Q: The target is a DUF2867 domain-containing protein from Pseudomonas, possibly just one domain of it: MPQVIEVPVPHDCSLLDRFQSVYFCDAYQTSLSKPNLSVQDAYEAVFAHPPGWAKGLMKVRGLLASVLGLKHVEDALLAQDQGMKYQVGQRAGLFSIQSIEPNELVVGDDDKHLNFKISIYKSSANGVQVLTLSTAVEVHNGVGKLYMLVVTPFHRLIARSMLQKAADSGRL

The starting binder is a nanobody, numbered sequentially along its chain: EVQLVESGGGLVQAGGSLRLSCVASGIGANLNVAAWYRQPPGNERDWVATINGGRTFYADSVKGRFTVSRDNAKNTLYLQMNSLEPEDTATYYCWDLKRKIWGQGTLVTVSS

Predicted structure:
């Protein structure tokens, strides 16, 4: 049974290279039962099938972001579709694609309040293929800082649970 | 310019203890998100421990024996190493996650 554990952000992934400073970061890791799964398929497995309760929390987070003037969450509520396009600069569900490499997909947005990125990273740990879902955030101003204060508990809950559901459902 | 300087390395007998320090200096220096790595002789640099705010993470080989901590007032990251084994012999490096810089390293030698 794959377990989701919290781990440090992998140093050999590209996530940290995208930031001058890091206000918040975390990472969750699970073993892959499908070691040949592409990073695009892994992203879809994690983000296209959130738990029902997580959908509710994502809506609450979106309303908070709208009140604070953060636009990226509004687009996510409207763009909940099945047609994910895997091209840099295009939106893949909730997030814009920033880079695509054989072992790493990076998504996220950078606006005037904060820069956030999420990395889906395939690697090997002790001879076992693992998938690491990492998030890093840089804040640009006090509005970004306030947003992070409010949403951090939701983020940690949602990120862990989405990865765990994907693993438990055999989609990883 | 931020710089990291490790200290506290040395020769110790198996079963002994050492405490390593990593002092961050320079304008804006901060080790709130930082890690320890080690490079055994003739080998690649391996992850040892990470501190991220109040959360700590350890490689399996050091869990229960090593403790990472931080003194905010001194901008100093610590690695308390207990129950040292010869396999812990390595040069230990401090890594500042936010600034992506390494320290110079401090050598730990554990004799049997």
């Amino acid at each position: 049974m794959p377990q989701v554990i919290e781990v440090p952000v992998p140093h050999d992934c590209s996530l940290l290279d995208r930031f001058q400073s890091v206000y918040f970061c975390d990472a969750y890791q699970t073993s892959l039962s499908k070691p040949n799964l592409s990073v695009q398929d892994a992203y879809e497995a994690v983000f296209a099938h959130p738990p029902g309760w997580a959908k509710g929390l994502m809506k609450v987070r979106g309303l908070l972001a709208s009140v604070l003037g953060l636009k990226h969450v509004e687009d996510a509520l409207l763009a909940q579709d099945q047609g994910m396009k895997y091209q840099v600069g295009q939106r893949a569900g909730l997030f814009s694609i920033q880079s695509i490499e054989p072992n790493e997909l990076v998504v996220g947005d950078d606006d005037k309040h904060l820069n956030f990125k999420i990395s889906i990273y395939k690697s090997s740990a002790n001879g076992v293929q693992v998938l690491t879902l990492s998030t890093a955030v840089e804040v640009h101003n006090g509005v970004g800082k306030l947003y992070m204060l409010v949403v951090t508990p939701f983020h940690r809950l949602i990120a862990r649970s989405m990865l765990q559901k994907a693993a438990d459902s055999g989609r990883l | 310019e931020v710089q990291l300087v490790e200290s506290g390395g040395g020769l110790v007998q198996a079963g002994g203890s050492l405490r390593l320090s990593c002092v961050a200096s320079g304008i804006g220096a901060n080790l709130n998100v930082a890690a320890w790595y080690r490079q055994p002789p003739g080998n690649e640099r391996d992850w040892v421990a990470t501190i991220n705010g109040g959360r700590t993470f350890y490689a399996d080989s050091v869990k229960g024996r090593f403790t990472v901590s931080r003194d905010n007032a001194k901008n100093t990251l610590y690695l308390q190493m207990n129950s040292l084994e010869p396999e812990d012999t390595a040069t230990y490096y401090c890594w500042d996650l936010k600034r992506k810089i390494w320290g110079q390293g401090t050598l730990v030698t554990v004799s049997s």

Where do they meet?

A: The site takes in the target's loop residues Glu6 to Val9, His11, Cys13, Val22 and Asn126, strand residues Tyr23, Cys25 and Asp26, and helix residues Leu16, Asp17 and Arg156. The nanobody approaches mainly with CDR2 and CDR3. All structures and binding changes here are computed from modelled interfaces, not measured.

Q: With the starting design as the baseline, what does G53R do? The binder's Gly53, in CDR2, has no steady target contact.

A: It scores far below the baseline, and the model cannot place the variant reliably. A long side chain may not fit here, or the loop may need glycine's flexibility.

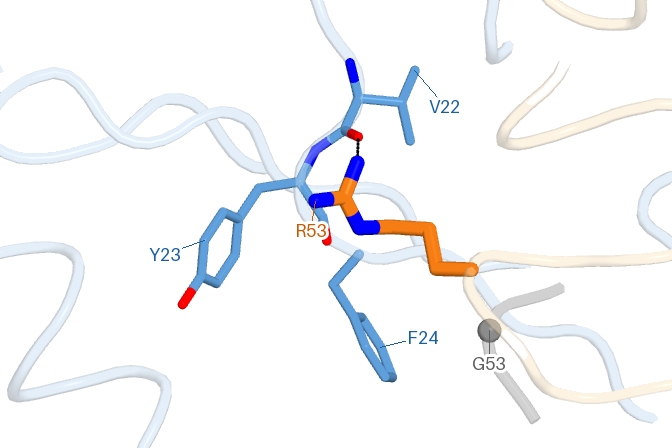
G53R near target Val22, Tyr23 and Phe24, with the old side chain gray, the new one orange and target residues blue. Dashes in these pictures mark polar contacts in a single prediction; the text follows the consensus of the predictions, so the two can differ.

Q: Lys98 in CDR3 rests against the target's Val22. What about K98F?

A: Predicted affinity is lower, and the binding position becomes uncertain. A rigid ring may suit this spot less well than lysine's flexible, charged chain.

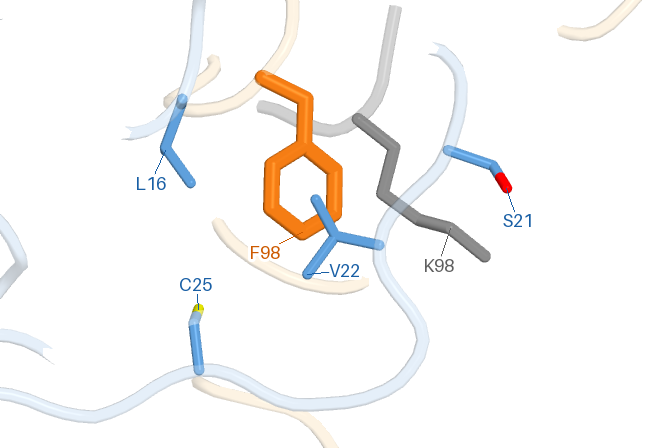
K98F with target Leu16, Ser21, Val22 and Cys25.

Q: Phe57 in CDR2 lies across the target's Glu6, Val7 and Pro8. How does F57R fare?

A: It is predicted to be very harmful, with no dependable placement. Arginine could in principle pair with Glu6, but the ring's fit against valine and proline probably matters more.

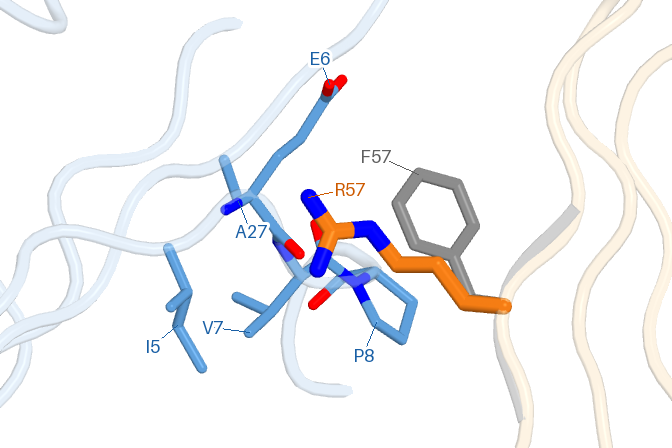
F57R laid onto the baseline pose, with target Glu6, Val7 and Pro8.

Q: Arg55 in CDR2 forms a salt bridge with the target's Glu6, hydrogen-bonds to the Cys25 backbone, and touches Asp26 and the like-charged Arg156. What happens with R55E?

A: Predicted affinity is far lower, and no clear binding arrangement emerges. Glutamate might complement Arg156, but it would face two acidic residues, Glu6 and Asp26, which likely repel it.

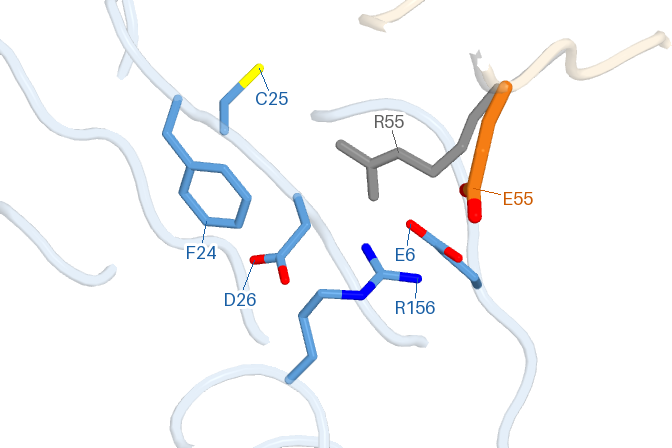
R55E laid onto the baseline pose, with target Glu6, Cys25, Asp26 and Arg156.

Q: And F57K, replacing the ring over target Glu6, Val7 and Pro8 with lysine?

A: This scores far below the baseline and leaves the pose unresolved. As with arginine, a positive charge seems a poor trade for a flat, nonpolar surface.

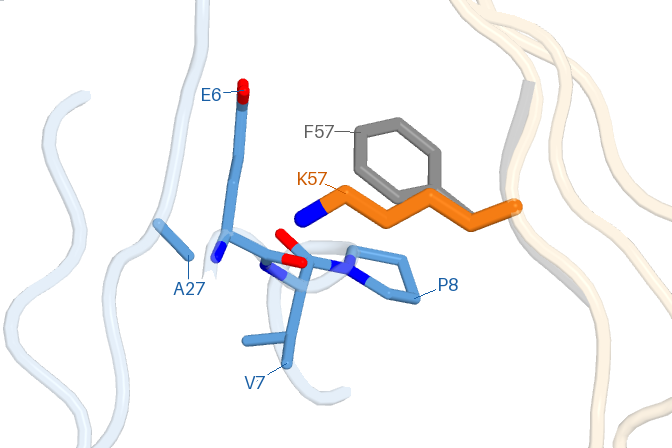
F57K laid onto the baseline pose, with target Glu6, Val7 and Pro8.

Q: R55A removes the side chain that pairs with the target's Glu6. What follows?

A: It is predicted to be harmful, though less so than glutamate, and its placement is also uncertain. Together, the two rounds suggest that losing arginine's interactions is costly and that a negative charge adds to the cost.

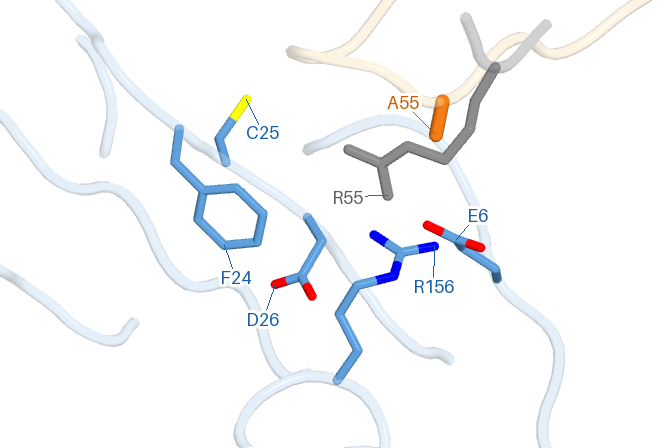
R55A with target Glu6, Cys25, Asp26 and Arg156.

Q: Trp95 in CDR3 sits against the target's His11. What does W95H give?

A: A far lower predicted affinity, without a trustworthy pose. The smaller, more polar ring probably cannot cover His11 as tryptophan does.

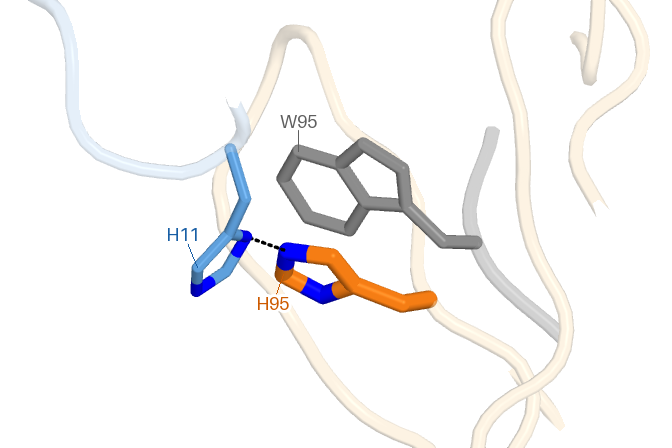
W95H with target His11.

Q: F57Y adds a hydroxyl to the ring lying over target Glu6, Val7 and Pro8. How does it score?

A: Far below the baseline, and the model fails to settle on a placement. The contacts do not explain so large an effect from so small a substitution.

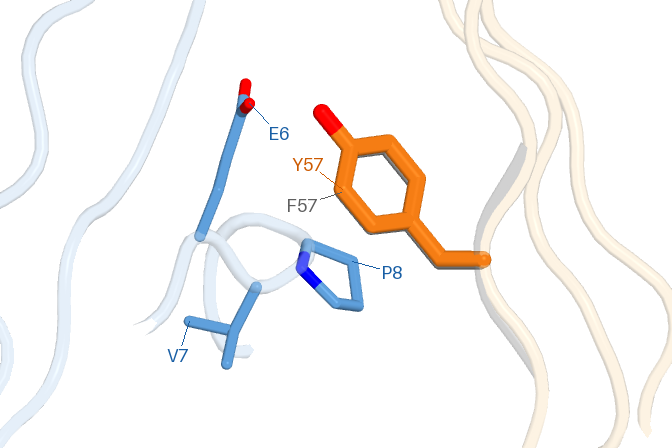
F57Y laid onto the baseline pose, with target Glu6, Val7 and Pro8.

Q: Asn52 in CDR2 hydrogen-bonds to the backbone of the target's Cys25. What about N52Y?

A: The substitution is predicted to be very harmful, and the docking is uncertain. Tyrosine is probably too bulky to reproduce a short amide's bond to the strand.

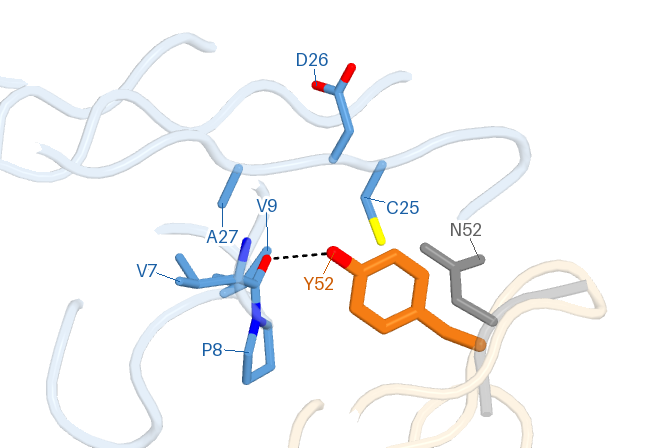
N52Y with target Val7, Pro8, Val9 and Cys25 to Ala27.

Q: Leu97 in CDR3 touches the target's Leu16. What comes of L97R?

A: Predicted affinity is far lower, with no reliable pose to inspect. Putting a charge into a nonpolar contact is the likely cost. The starting design is still the baseline.

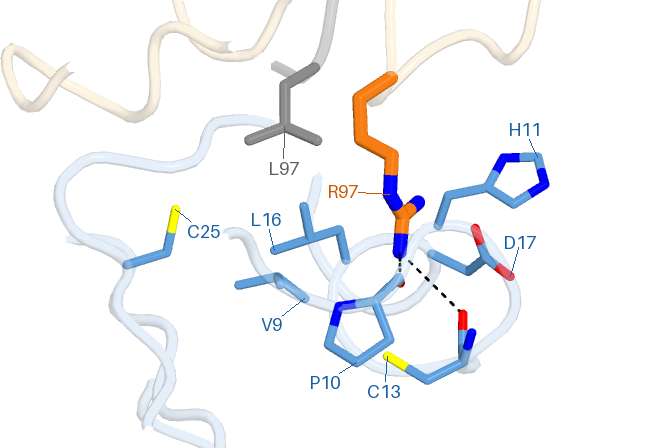
L97R with target Val9, His11, Leu16, Asp17 and Cys25.

Q: Thr50 in CDR2 lies against the target's Pro8. What does T50V do?

A: It scores far above the baseline and replaces it. Val50 still meets Pro8, but the pose shifts. The binder's Trp47 gains contact with target Val7, Leu97 reaches Pro8, and Lys98 hydrogen-bonds to the Val22 backbone, while Arg55 loses its bond to Cys25. Valine has threonine's shape with a methyl in place of the hydroxyl, which likely suits proline's nonpolar ring, though the rearrangement may supply part of the gain.

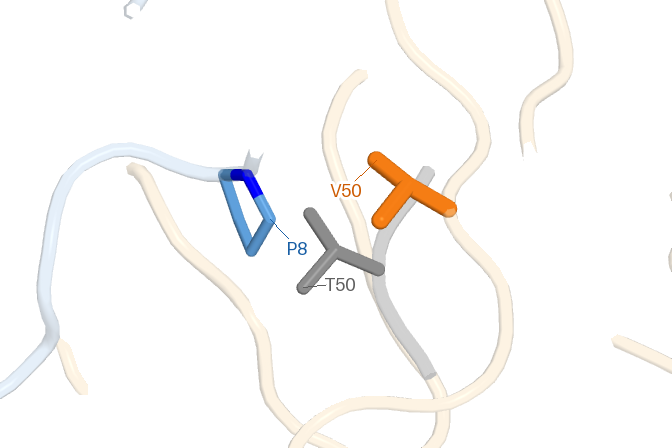
T50V with target Pro8.

Q: On this baseline, what about G53K, at the glycine with no steady target contact?

A: It is predicted to be very harmful. Lys53 touches the target's Tyr23 and hydrogen-bonds to its backbone, but the binder's Lys98 loses its bond to Val22. Given the arginine result, this position seems to tolerate long, positive side chains poorly, even when they find a partner.

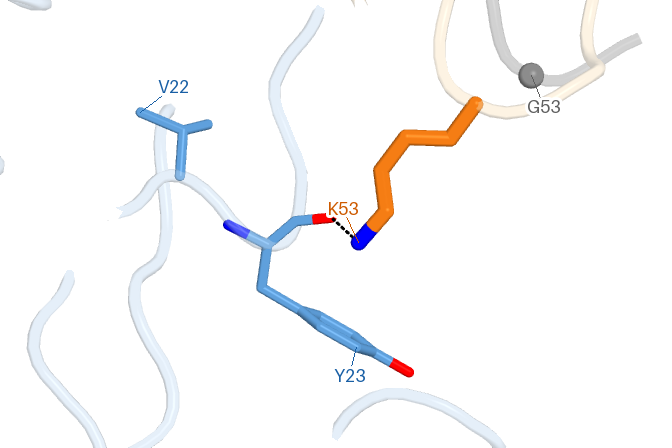
G53K with target Val22 and Tyr23.

Q: Phe57 now touches target Glu6 and Val7. What does F57Y do alongside Val50?

A: It is predicted to be harmless, scoring about level with the baseline, which stays unchanged. Tyr57 keeps both contacts and hydrogen-bonds to the Val7 backbone, and the binder's Tyr37 meets target His11. The shifted pose may accommodate a hydroxyl that the starting one could not, but the added contacts bring no clear predicted gain.

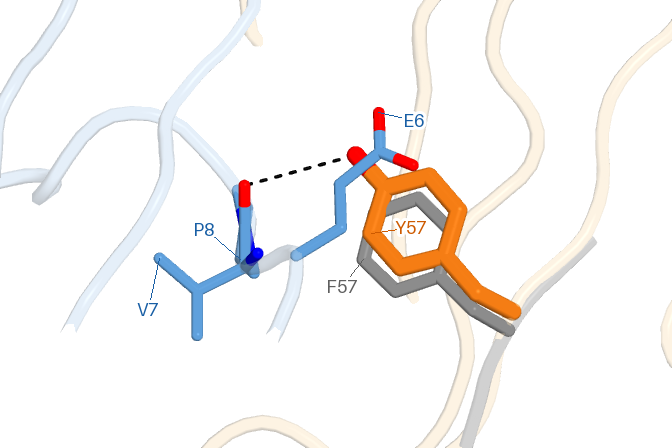
F57Y in the Val50 design, with target Glu6, Val7 and Pro8.

Q: And F57R on this baseline, in place of the ring against target Glu6 and Val7?

A: Predicted affinity is far lower, and the placement is again unreliable. Arginine fares badly in both backgrounds, which points to a need for an aromatic ring.

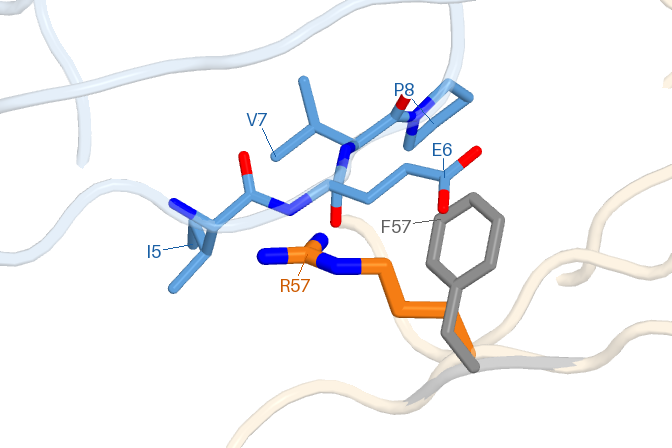
F57R laid onto the Val50 baseline's pose, with target Glu6, Val7 and Pro8.

Q: Leu97 currently rests on the target's Pro8. How does L97H fare?

A: It scores far below the baseline. His97 hydrogen-bonds to the backbones of target Val9 and Pro10 and touches Val9, His11 and Leu16. The binder's Asn32 gains a bond to the Val22 backbone, and its Val33 meets Leu16 and Val22. However, Lys98 loses both its bond and its contact with Val22, and Arg55 no longer lies against Arg156. A polar ring in these largely nonpolar surroundings may rearrange the interface at a cost the new bonds cannot repay.

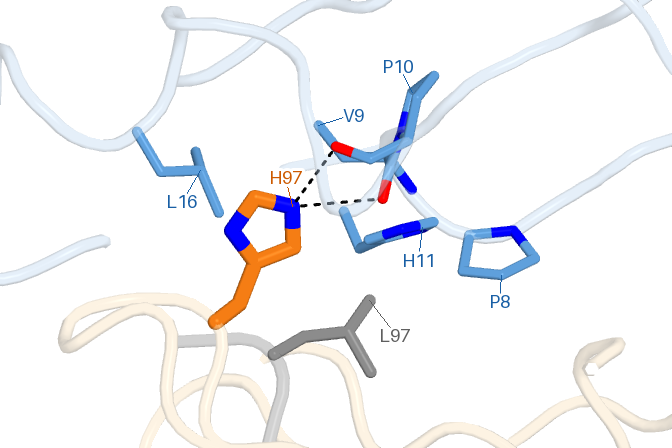
L97H with target Pro8 to His11 and Leu16.

Q: What about L97I, at that same leucine against target Pro8?

A: Predicted affinity is higher, and the substitution is kept. Ile97 only grazes target Pro8, Val9, Leu16 and Cys25, so the contacts do not readily explain the gain. Unlike arginine and histidine, isoleucine keeps the position nonpolar, and its branching near the backbone may steady the loop.

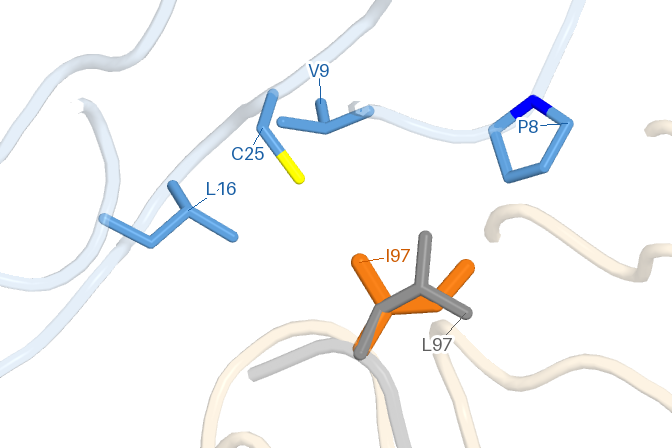
L97I with target Pro8, Val9, Leu16 and Cys25.

Q: Which design comes out best overall?

A: T50V+L97I, which scores far above the start and has a confidently predicted interface. Its sequence is: EVQLVESGGGLVQAGGSLRLSCVASGIGANLNVAAWYRQPPGNERDWVAVINGGRTFYADSVKGRFTVSRDNAKNTLYLQMNSLEPEDTATYYCWDIKRKIWGQGTLVTVSS

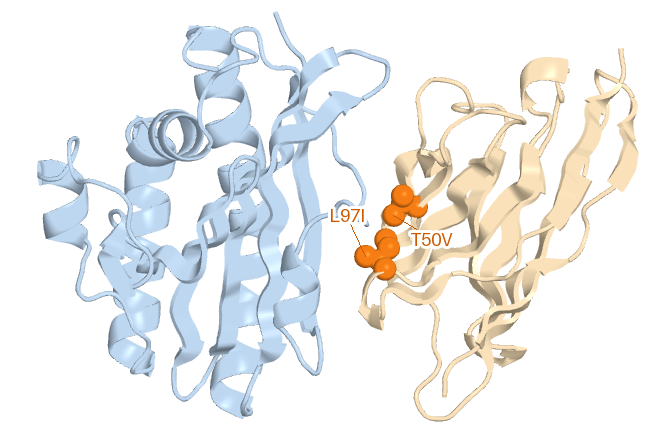
The final complex, with the target pale blue, the binder pale orange and the side chains that differ from the start as orange spheres.

Q: What does this target want from a binder?

A: The predictions favor nonpolar cover for the target's Val7 and Pro8, supplied by the binder's framework Trp47, a valine at 50 and an aromatic ring at 57. Phenylalanine is the safer ring, since tyrosine is tolerated only alongside Val50. They also favor a large ring at 95, against target His11, and an aliphatic side chain at 97, with isoleucine the best of those tried.

Around these, they favor keeping the binder's polar contacts: Asn52 to the target's Cys25 backbone, Arg55 to Glu6, and Lys98 to the Val22 backbone. In the final model, the binder's Lys100 also pairs with Asp17, bonds to the Cys13 backbone and touches Leu16, while Trp102 meets His11, though neither position is varied here.

The predictions argue against long, positive side chains at 53 and 57, arginine or histidine at 97, glutamate or alanine at 55, histidine at 95, and bulky rings at 52 and 98. They favor small refinements of nonpolar fit over extra hydrogen bonds, especially when those come at the expense of existing contacts.